Designing a nanobody against a winged helix-turn-helix regulator

How can a nanobody grip a surface where positively charged arginines and other polar groups lie beside nonpolar valines and prolines? It must replace the water around the polar groups with suitable partners while fitting closely against the rest. The target is a winged helix-turn-helix transcriptional regulator from Hymenobacter terrenus. All structures and changes in binding described here come from computation, not experiment.

Target sequence: MQNNCPGITATLDLIKGKWKPLLMFYLSSGSRRFGELHRLLPNATQHMVATQLRELEHDGLVERRVYAEVPPRVEYSLTPRGESVRGLLEHIYHWSEQQNLPA

Starting nanobody: QVQLQESGGGLVQPGGSLRLSCAASGRTDGYDAYSWFRQAPGKEREFVATAAWSDGRTFYADSVQGRFTVSRDNAKNTVYLQMNSLKPEDTAVYYCAIAPEPDWDSEAAYWGQGTQVTVSS

A model of the two together, with the target as the first chain:
């Protein structure tokens, strides 16, 4: 028998990750190529950015599109669920600024 | 860390074939694209071919389409470039590279040292 709030726990798990909030923020303006997202996060390794984007894709928050040009182009964009979670993150971001929490 | 080691280059006559190998060692999880690039003397490095591990798709530059085939051996963590119907303009140093995505806009995470292919009679 579970004595927890699985919906709340699952929701928090969607946004766990050092770079996920920033990735979703940068995707709010539209689709972006992987290289562009990495350049926006210069303190993150390519491996970490790719890993967290794939986690966001697996969780249904971003869509990954591979365009079959040569060489191929890979773009990420927010899904409708991703947009709603991004809105939640904006509230968390605002609250955290008022608390001056360490990163 | 990943180290890439190319092999299989050499001298071949026009119309001949070579197979290049790129053996990867180290932690390669999270790197979906194994790519081949080449650089001829006095020219910029150019894309040749890529294989995406996650979905098995392959992509080729127009200049090599139909002549070159990229493949992989998961057990050996090795990618191959089969080069058929070689032409003098294929002469170059061939580099293996890996990246998280099969997208040319990002810089490759790791590069090999290169292997020379010379097509001459």
């Amino acid at each position: 028998m579970q004595n927890n709030c699985p919906g709340i726990t699952a929701t928090l798990d969607l946004i766990k990750g050092k770079w996920k909030p920033l990735l979703m923020f940068y995707l709010s303006s539209g689709s972006r190529r992987f290289g562009e997202l990495h350049r926006l996060l210069p303190n993150a390794t390519q491996h970490m950015v790719a890993t967290q984007l794939r986690e966001l894709e697996h969780d249904g928050l971003v869509e990954r599109r591979v365009y079959a040009e040569v060489p191929p182009r890979v773009e990420y964009s927010l899904t409708p669920r991703g947009e709603s979670v991004r809105g939640l993150l904006e509230h968390i971001y605002h609250w955290s600024e008022q608390q001056n929490l360490p990163a | 860390q990943v180290q890439l080691q190319e092999s299989g280059g050499g001298l071949v006559q026009p119309g001949g074939s070579l197979r290049l190998s790129c053996a990867a060692s180290g932690r390669t999880d999270g790197y979906d694209a194994y790519s081949w690039f080449r650089q001829a003397p006095g020219k910029e490095r150019e894309f040749v071919a890529t294989a995406a591990w996650s979905d098995g798709r392959t992509f080729y530059a127009d200049s090599v389409q139909g002549r070159f085939t990229v493949s992989r051996d998961n057990a050996k963590n090795t990618v191959y470039l089969q080069m058929n119907s070689l032409k003098p303009e294929d002469t170059a140093v061939y580099y293996c590279a890996i990246a998280p995505e099969p997208d040319w806009d990002s810089e490759a995470a790791y590069w090999g040292q290169g292997t020379q292919v010379t097509v001459s009679s």

Numbering runs sequentially along each chain, without an antibody scheme. Replacements are always in the binder, whose binding loops are CDR1, CDR2 and CDR3. Each mutant is built on and compared with the template, the best design so far.

1. What does G30F/D103E do? G30 in CDR1 grazes target H47 and A50; D103 in CDR3 forms a salt bridge with target R33 and hydrogen-bonds to the V74 backbone. Prediction: binding is reduced. E103 keeps both interactions. F30 packs on target H47, but binder D29 and Y31 lose that histidine and D32 loses target R54, suggesting that the ring disturbs CDR1.

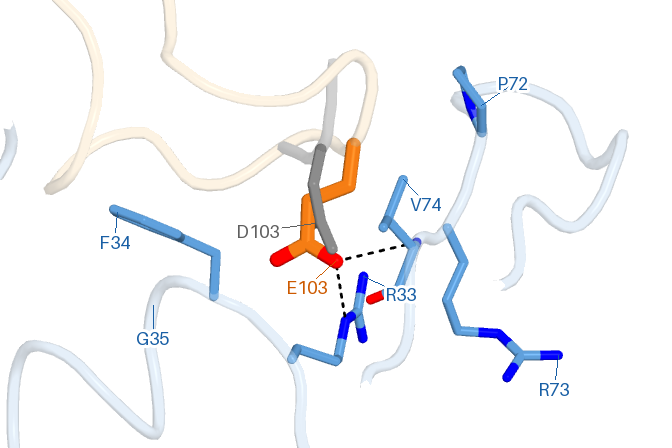
D103E near target R33, R73 and V74, with the old side chain gray, the new one orange and target residues blue. Dashes in these pictures mark polar contacts in a single prediction; the text counts only contacts that most of the models share.

2. How does Y31R/P100E/D105E fare? Y31 rests on target H47, P100 in CDR3 on target F34, Q46 and A50, and D105 pairs with target R39. Prediction: it ranks far lower. No reliable complex emerges. Putting charges in place of two packing residues may be costly, though their effects cannot be separated.

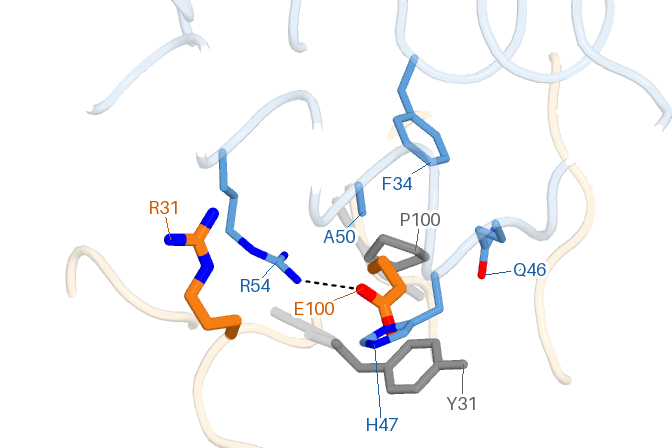
P100E and Y31R with target F34, Q46, H47 and A50.

3. Does S106N matter? This CDR3 serine only brushes target F34 and G35. Prediction: binding is essentially unchanged, and the template stays. N106 packs on target G35, so a slightly larger polar group seems to fit without adding much.

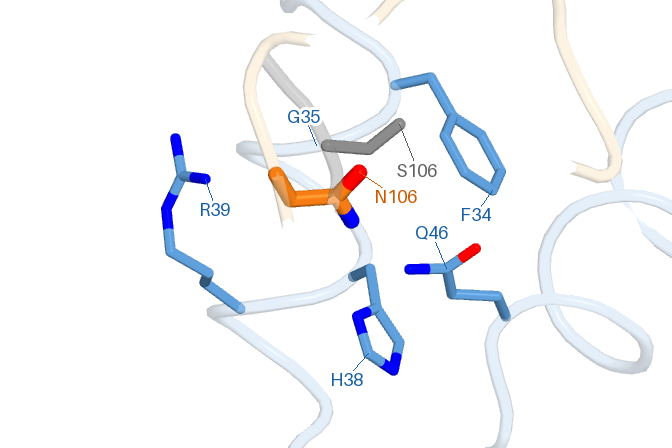
S106N beside target F34, G35 and Q46.

4. What follows from G30D/P102S? G30 lies at the edge of target H47, and P102 in CDR3 packs on target V74. Prediction: the pair weakens binding. The nanobody shifts, and S102 meets target P72 and makes a backbone hydrogen bond to R33. D30 finds no lasting partner, D103 loses its salt bridge, and target H47 again loses binder D29 and Y31. Glycine and proline may both help shape their loops.

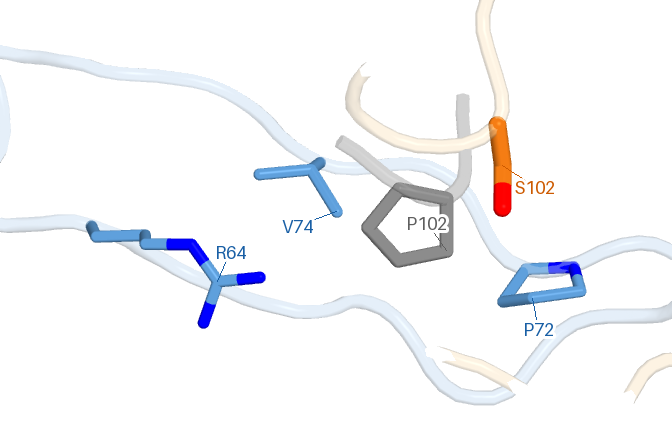
P102S near target R64, P72 and V74.

5. What is the effect of F59T? The CDR2 phenylalanine covers target A68 and P72, in the wing, a loop between two strands. Prediction: it is harmless but no advance, so F59 stays. T59 packs on target V70 and P72, suggesting that an aromatic ring is optional here.

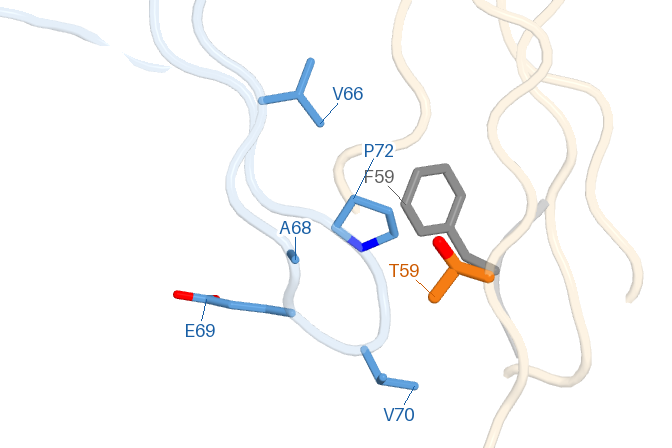
F59T against target A68, V70 and P72.

6. Where does D29T/P102D/D103L rank? The D29 backbone bonds to target H47, P102 touches target V74, and D103 pairs with target R33. Prediction: far lower, with no dependable binding geometry. Leucine cannot form the salt bridge, and aspartate suits a valine neighbour poorly; either could contribute.

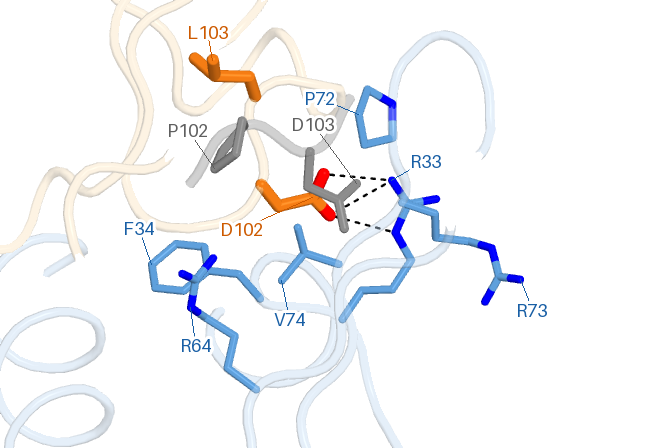
P102D and D103L near target R33, P72 and V74.

7. What happens with P100G/S106Y? P100 fits against target F34, Q46 and A50, while S106 skims target F34 and G35. Prediction: binding is greatly reduced. The model cannot place the nanobody with confidence. Glycine may loosen CDR3 and remove packing, or tyrosine may crowd the interface.

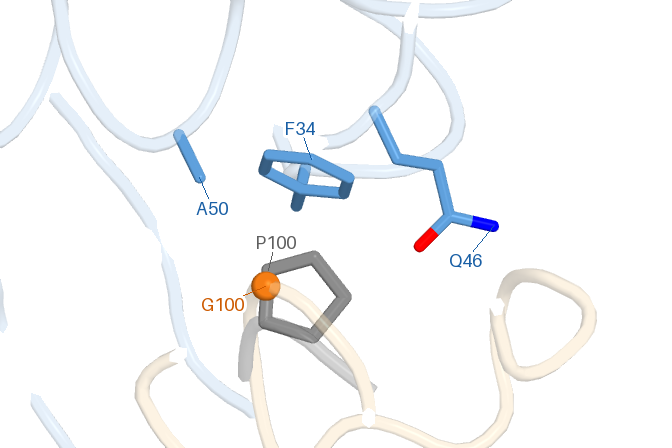
P100G with target F34, Q46 and A50.

8. How does D29S/D103G compare? D29 reaches target H47 through its backbone, whereas D103 engages target R33, R73 and V74. Prediction: the pair is very harmful, leaving no convincing complex. Serine could still make the backbone bond, so losing the D103 carboxylate is the likelier cause, although it is not tested alone.

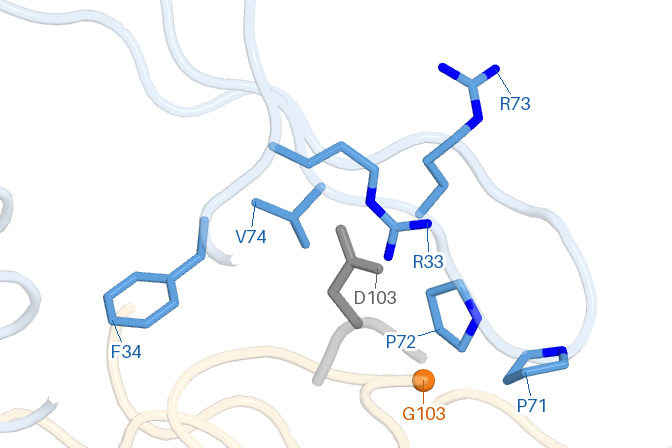
D103G near target R33, R73 and V74.

9. What comes of A52V/A109D? A52 in CDR2 has no stable target contact, and A109 in CDR3 just reaches target Q46. Prediction: binding is improved, and this mutant becomes the template. D109 and S106 now hydrogen-bond to target Q46, whose amide suits polar partners, and E101 gains packing on target A50. V52 stays off the target but could contribute indirectly.

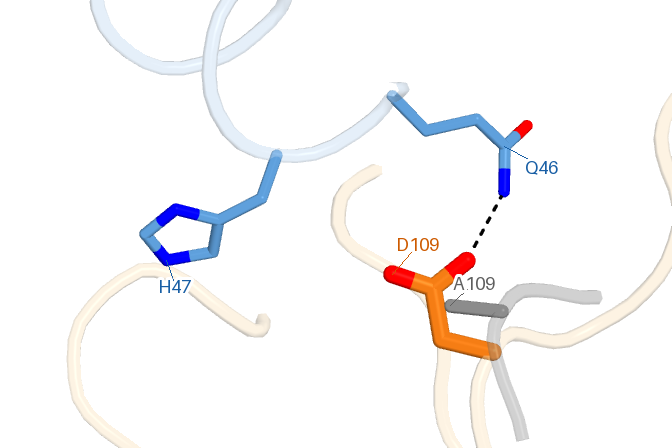
A109D beside target Q46 and H47.

10. What does E101P do? E101 in CDR3 forms salt bridges with target R54 and R64, hydrogen-bonds to Y76, and packs on F34, A50 and V74. Prediction: it sharply weakens binding. No trustworthy arrangement remains. Proline offers neither the charge nor the reach of glutamate and may also distort the loop.

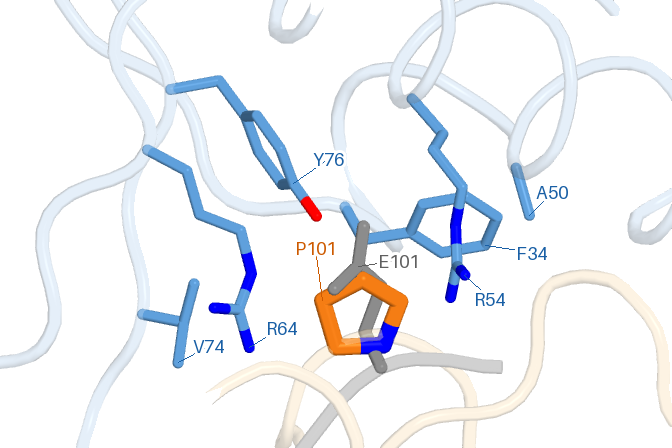
E101P among target F34, R54, R64 and Y76.

11. And E107P? This CDR3 glutamate bonds to target Q46 through its backbone. Prediction: it is helpful and joins the template. P107 keeps the bond, although S106 loses its own to target Q46. The contacts do not explain the gain; proline may stiffen the loop in a suitable shape.

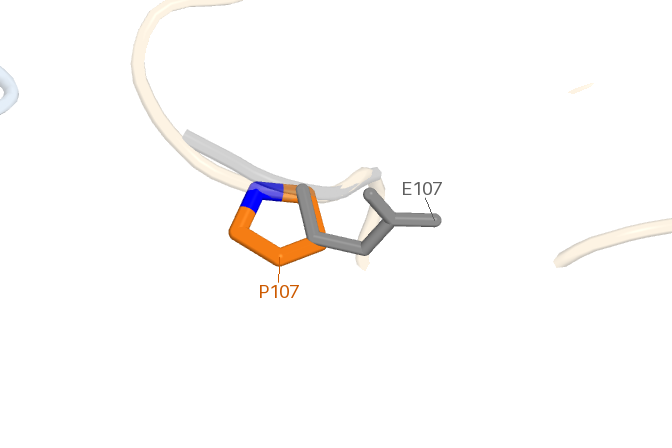
E107P, with no target residue close enough to be drawn.

12. How does R57E/D103E/S106A fare? R57 in CDR2 now bonds to the backbone of target V66, D103 pairs with target R33, and S106 lightly touches target G35 and Q46. Prediction: it ranks lower. E57 loses contact, plausibly because glutamate cannot donate a hydrogen bond to a backbone carbonyl. A106 makes little contact. E103 keeps the salt bridge, yet both mutants carrying it rank lower, so its extra length may also matter.

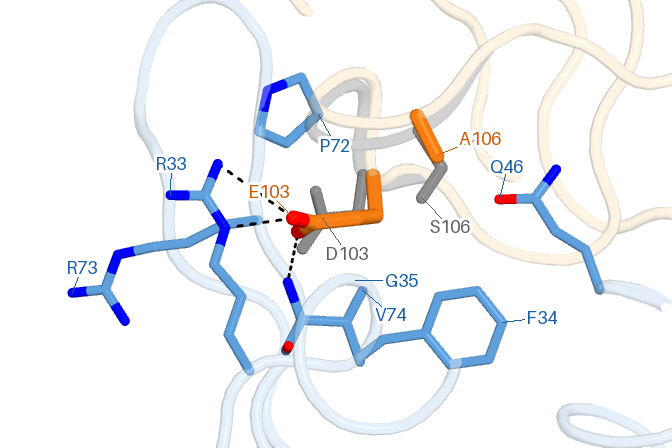
D103E and S106A near target R33, G35, Q46 and V74.

13. What follows from G30F/D32G/F59Y? G30 borders target H47 and R54, D32 in CDR1 pairs with target R64, and F59 covers target A68 and P72. Prediction: binding is much reduced. Y59 packs as before, but G32 gives up the salt bridge and R57 loses its backbone bond. F30 again meets target H47 while D29 and Y31 lose it. Disruption of CDR1 is the likeliest explanation.

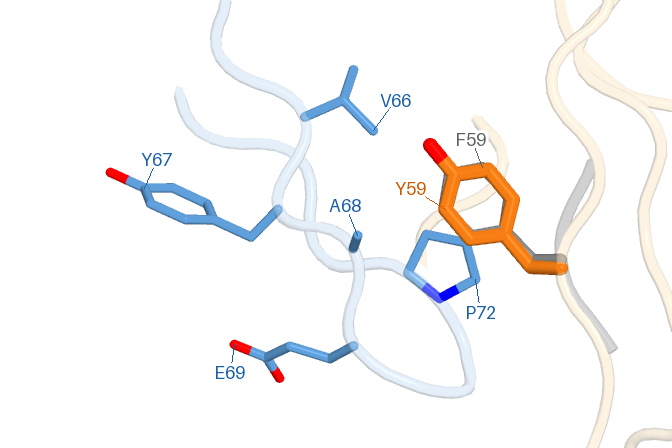
F59Y against target V66, A68 and P72.

14. Does Y31F/D109Y change the ranking? Y31 packs on target H47, and D109 hydrogen-bonds to target Q46. Prediction: it ranks lower. F31 preserves the packing, but Y109 has no steady partner. Although S106 regains its bond to target Q46, this apparently does not make up for the lost aspartate or the missing Y31 hydroxyl.

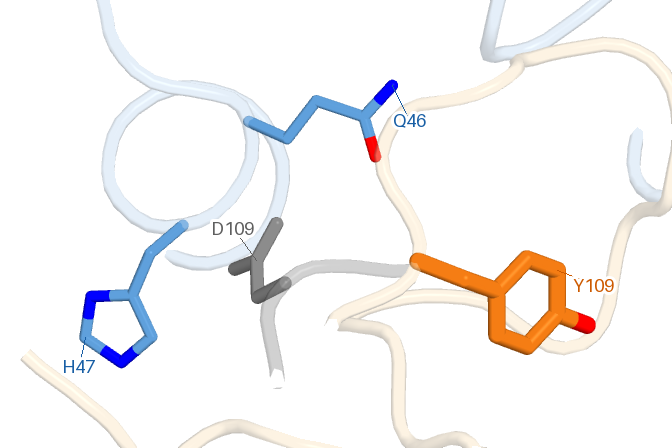
D109Y beside target Q46 and H47.

15. What is the effect of Y34M/W104G/A108P? Binder Y34 in CDR1 has no regular target contact. In CDR3, W104 grazes target R33, P71 and P72, and A108 grazes target Q46. Prediction: the set strengthens binding and becomes the template. G104 makes a backbone-to-backbone hydrogen bond with target P72, D103 gains a bond to the target G35 backbone, and D103 and S106 pack on target F34. Removing the bulky indole may let CDR3 settle closer, though M34 and P108, neither in steady contact, could share the credit.

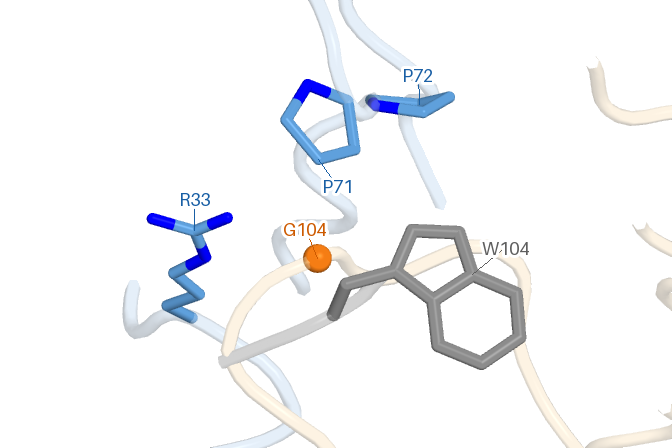
W104G near target R33, P71 and P72.

16. What happens with F59L/G104I/S106D? F59 packs on target V66, A68 and P72, G104 bonds to target P72, and S106 touches target F34 and bonds to Q46. Prediction: binding is strongly reduced. D106 hydrogen-bonds to target H38 and Q46, but L59 loses target V66. I104 packs on target P71 without the backbone bond, and D103 loses target F34 and G35. Branched isoleucine may undo the close fit that glycine allows.

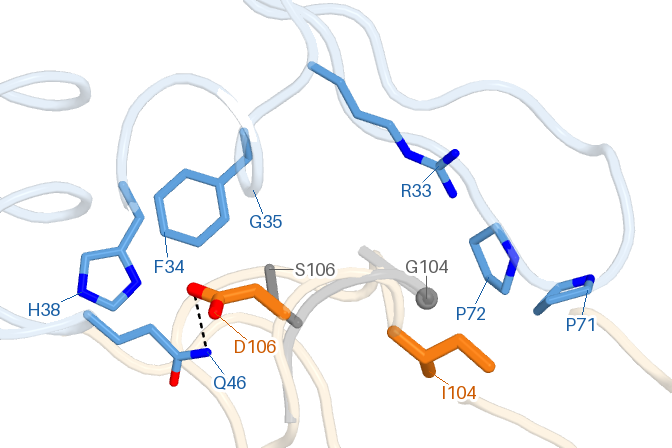
S106D and G104I near target F34, H38, Q46, P71 and P72.

The best design is mutant 15, carrying Y34M/A52V/W104G/E107P/A108P/A109D. It ranks far higher than the start and has a confidently modelled interface.

Final nanobody: QVQLQESGGGLVQPGGSLRLSCAASGRTDGYDAMSWFRQAPGKEREFVATAVWSDGRTFYADSVQGRFTVSRDNAKNTVYLQMNSLKPEDTAVYYCAIAPEPDGDSPPDYWGQGTQVTVSS

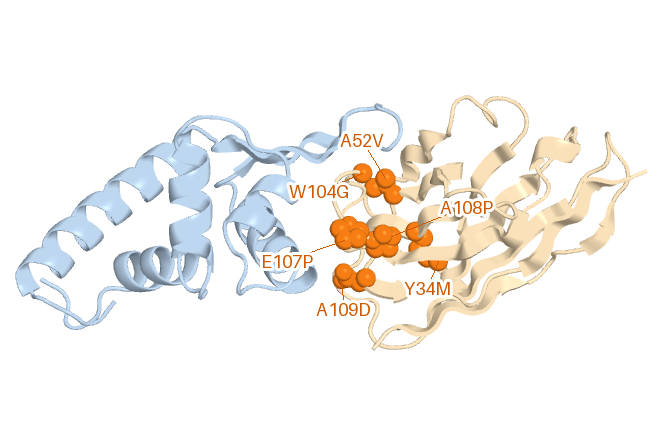
The final complex, with the target pale blue, the binder pale orange and side chains that differ from the start as orange spheres.

What does this target want? The predictions favor acidic side chains facing its arginines: binder E101 at target R54 and R64, D103 at R33, and D32 at R64. They favor small polar partners for target Q46, such as D109 and S106, and nonpolar packing on the wing from framework F47 and from F59, where threonine also serves. Binder R57 supplies a donor for the target V66 backbone, while D29 and Y31 hold target H47.

Loop shape appears to matter too, with glycine favored at binder positions 30 and 104 and proline at 100, 102 and 107. Only E101P and E107P show a gain or loss on their own, so the other preferences are less certain. The predictions argue against removing the acids at 101 and 103, adding bulk at 30, 104 or 109, and accepting new contacts at the expense of established ones.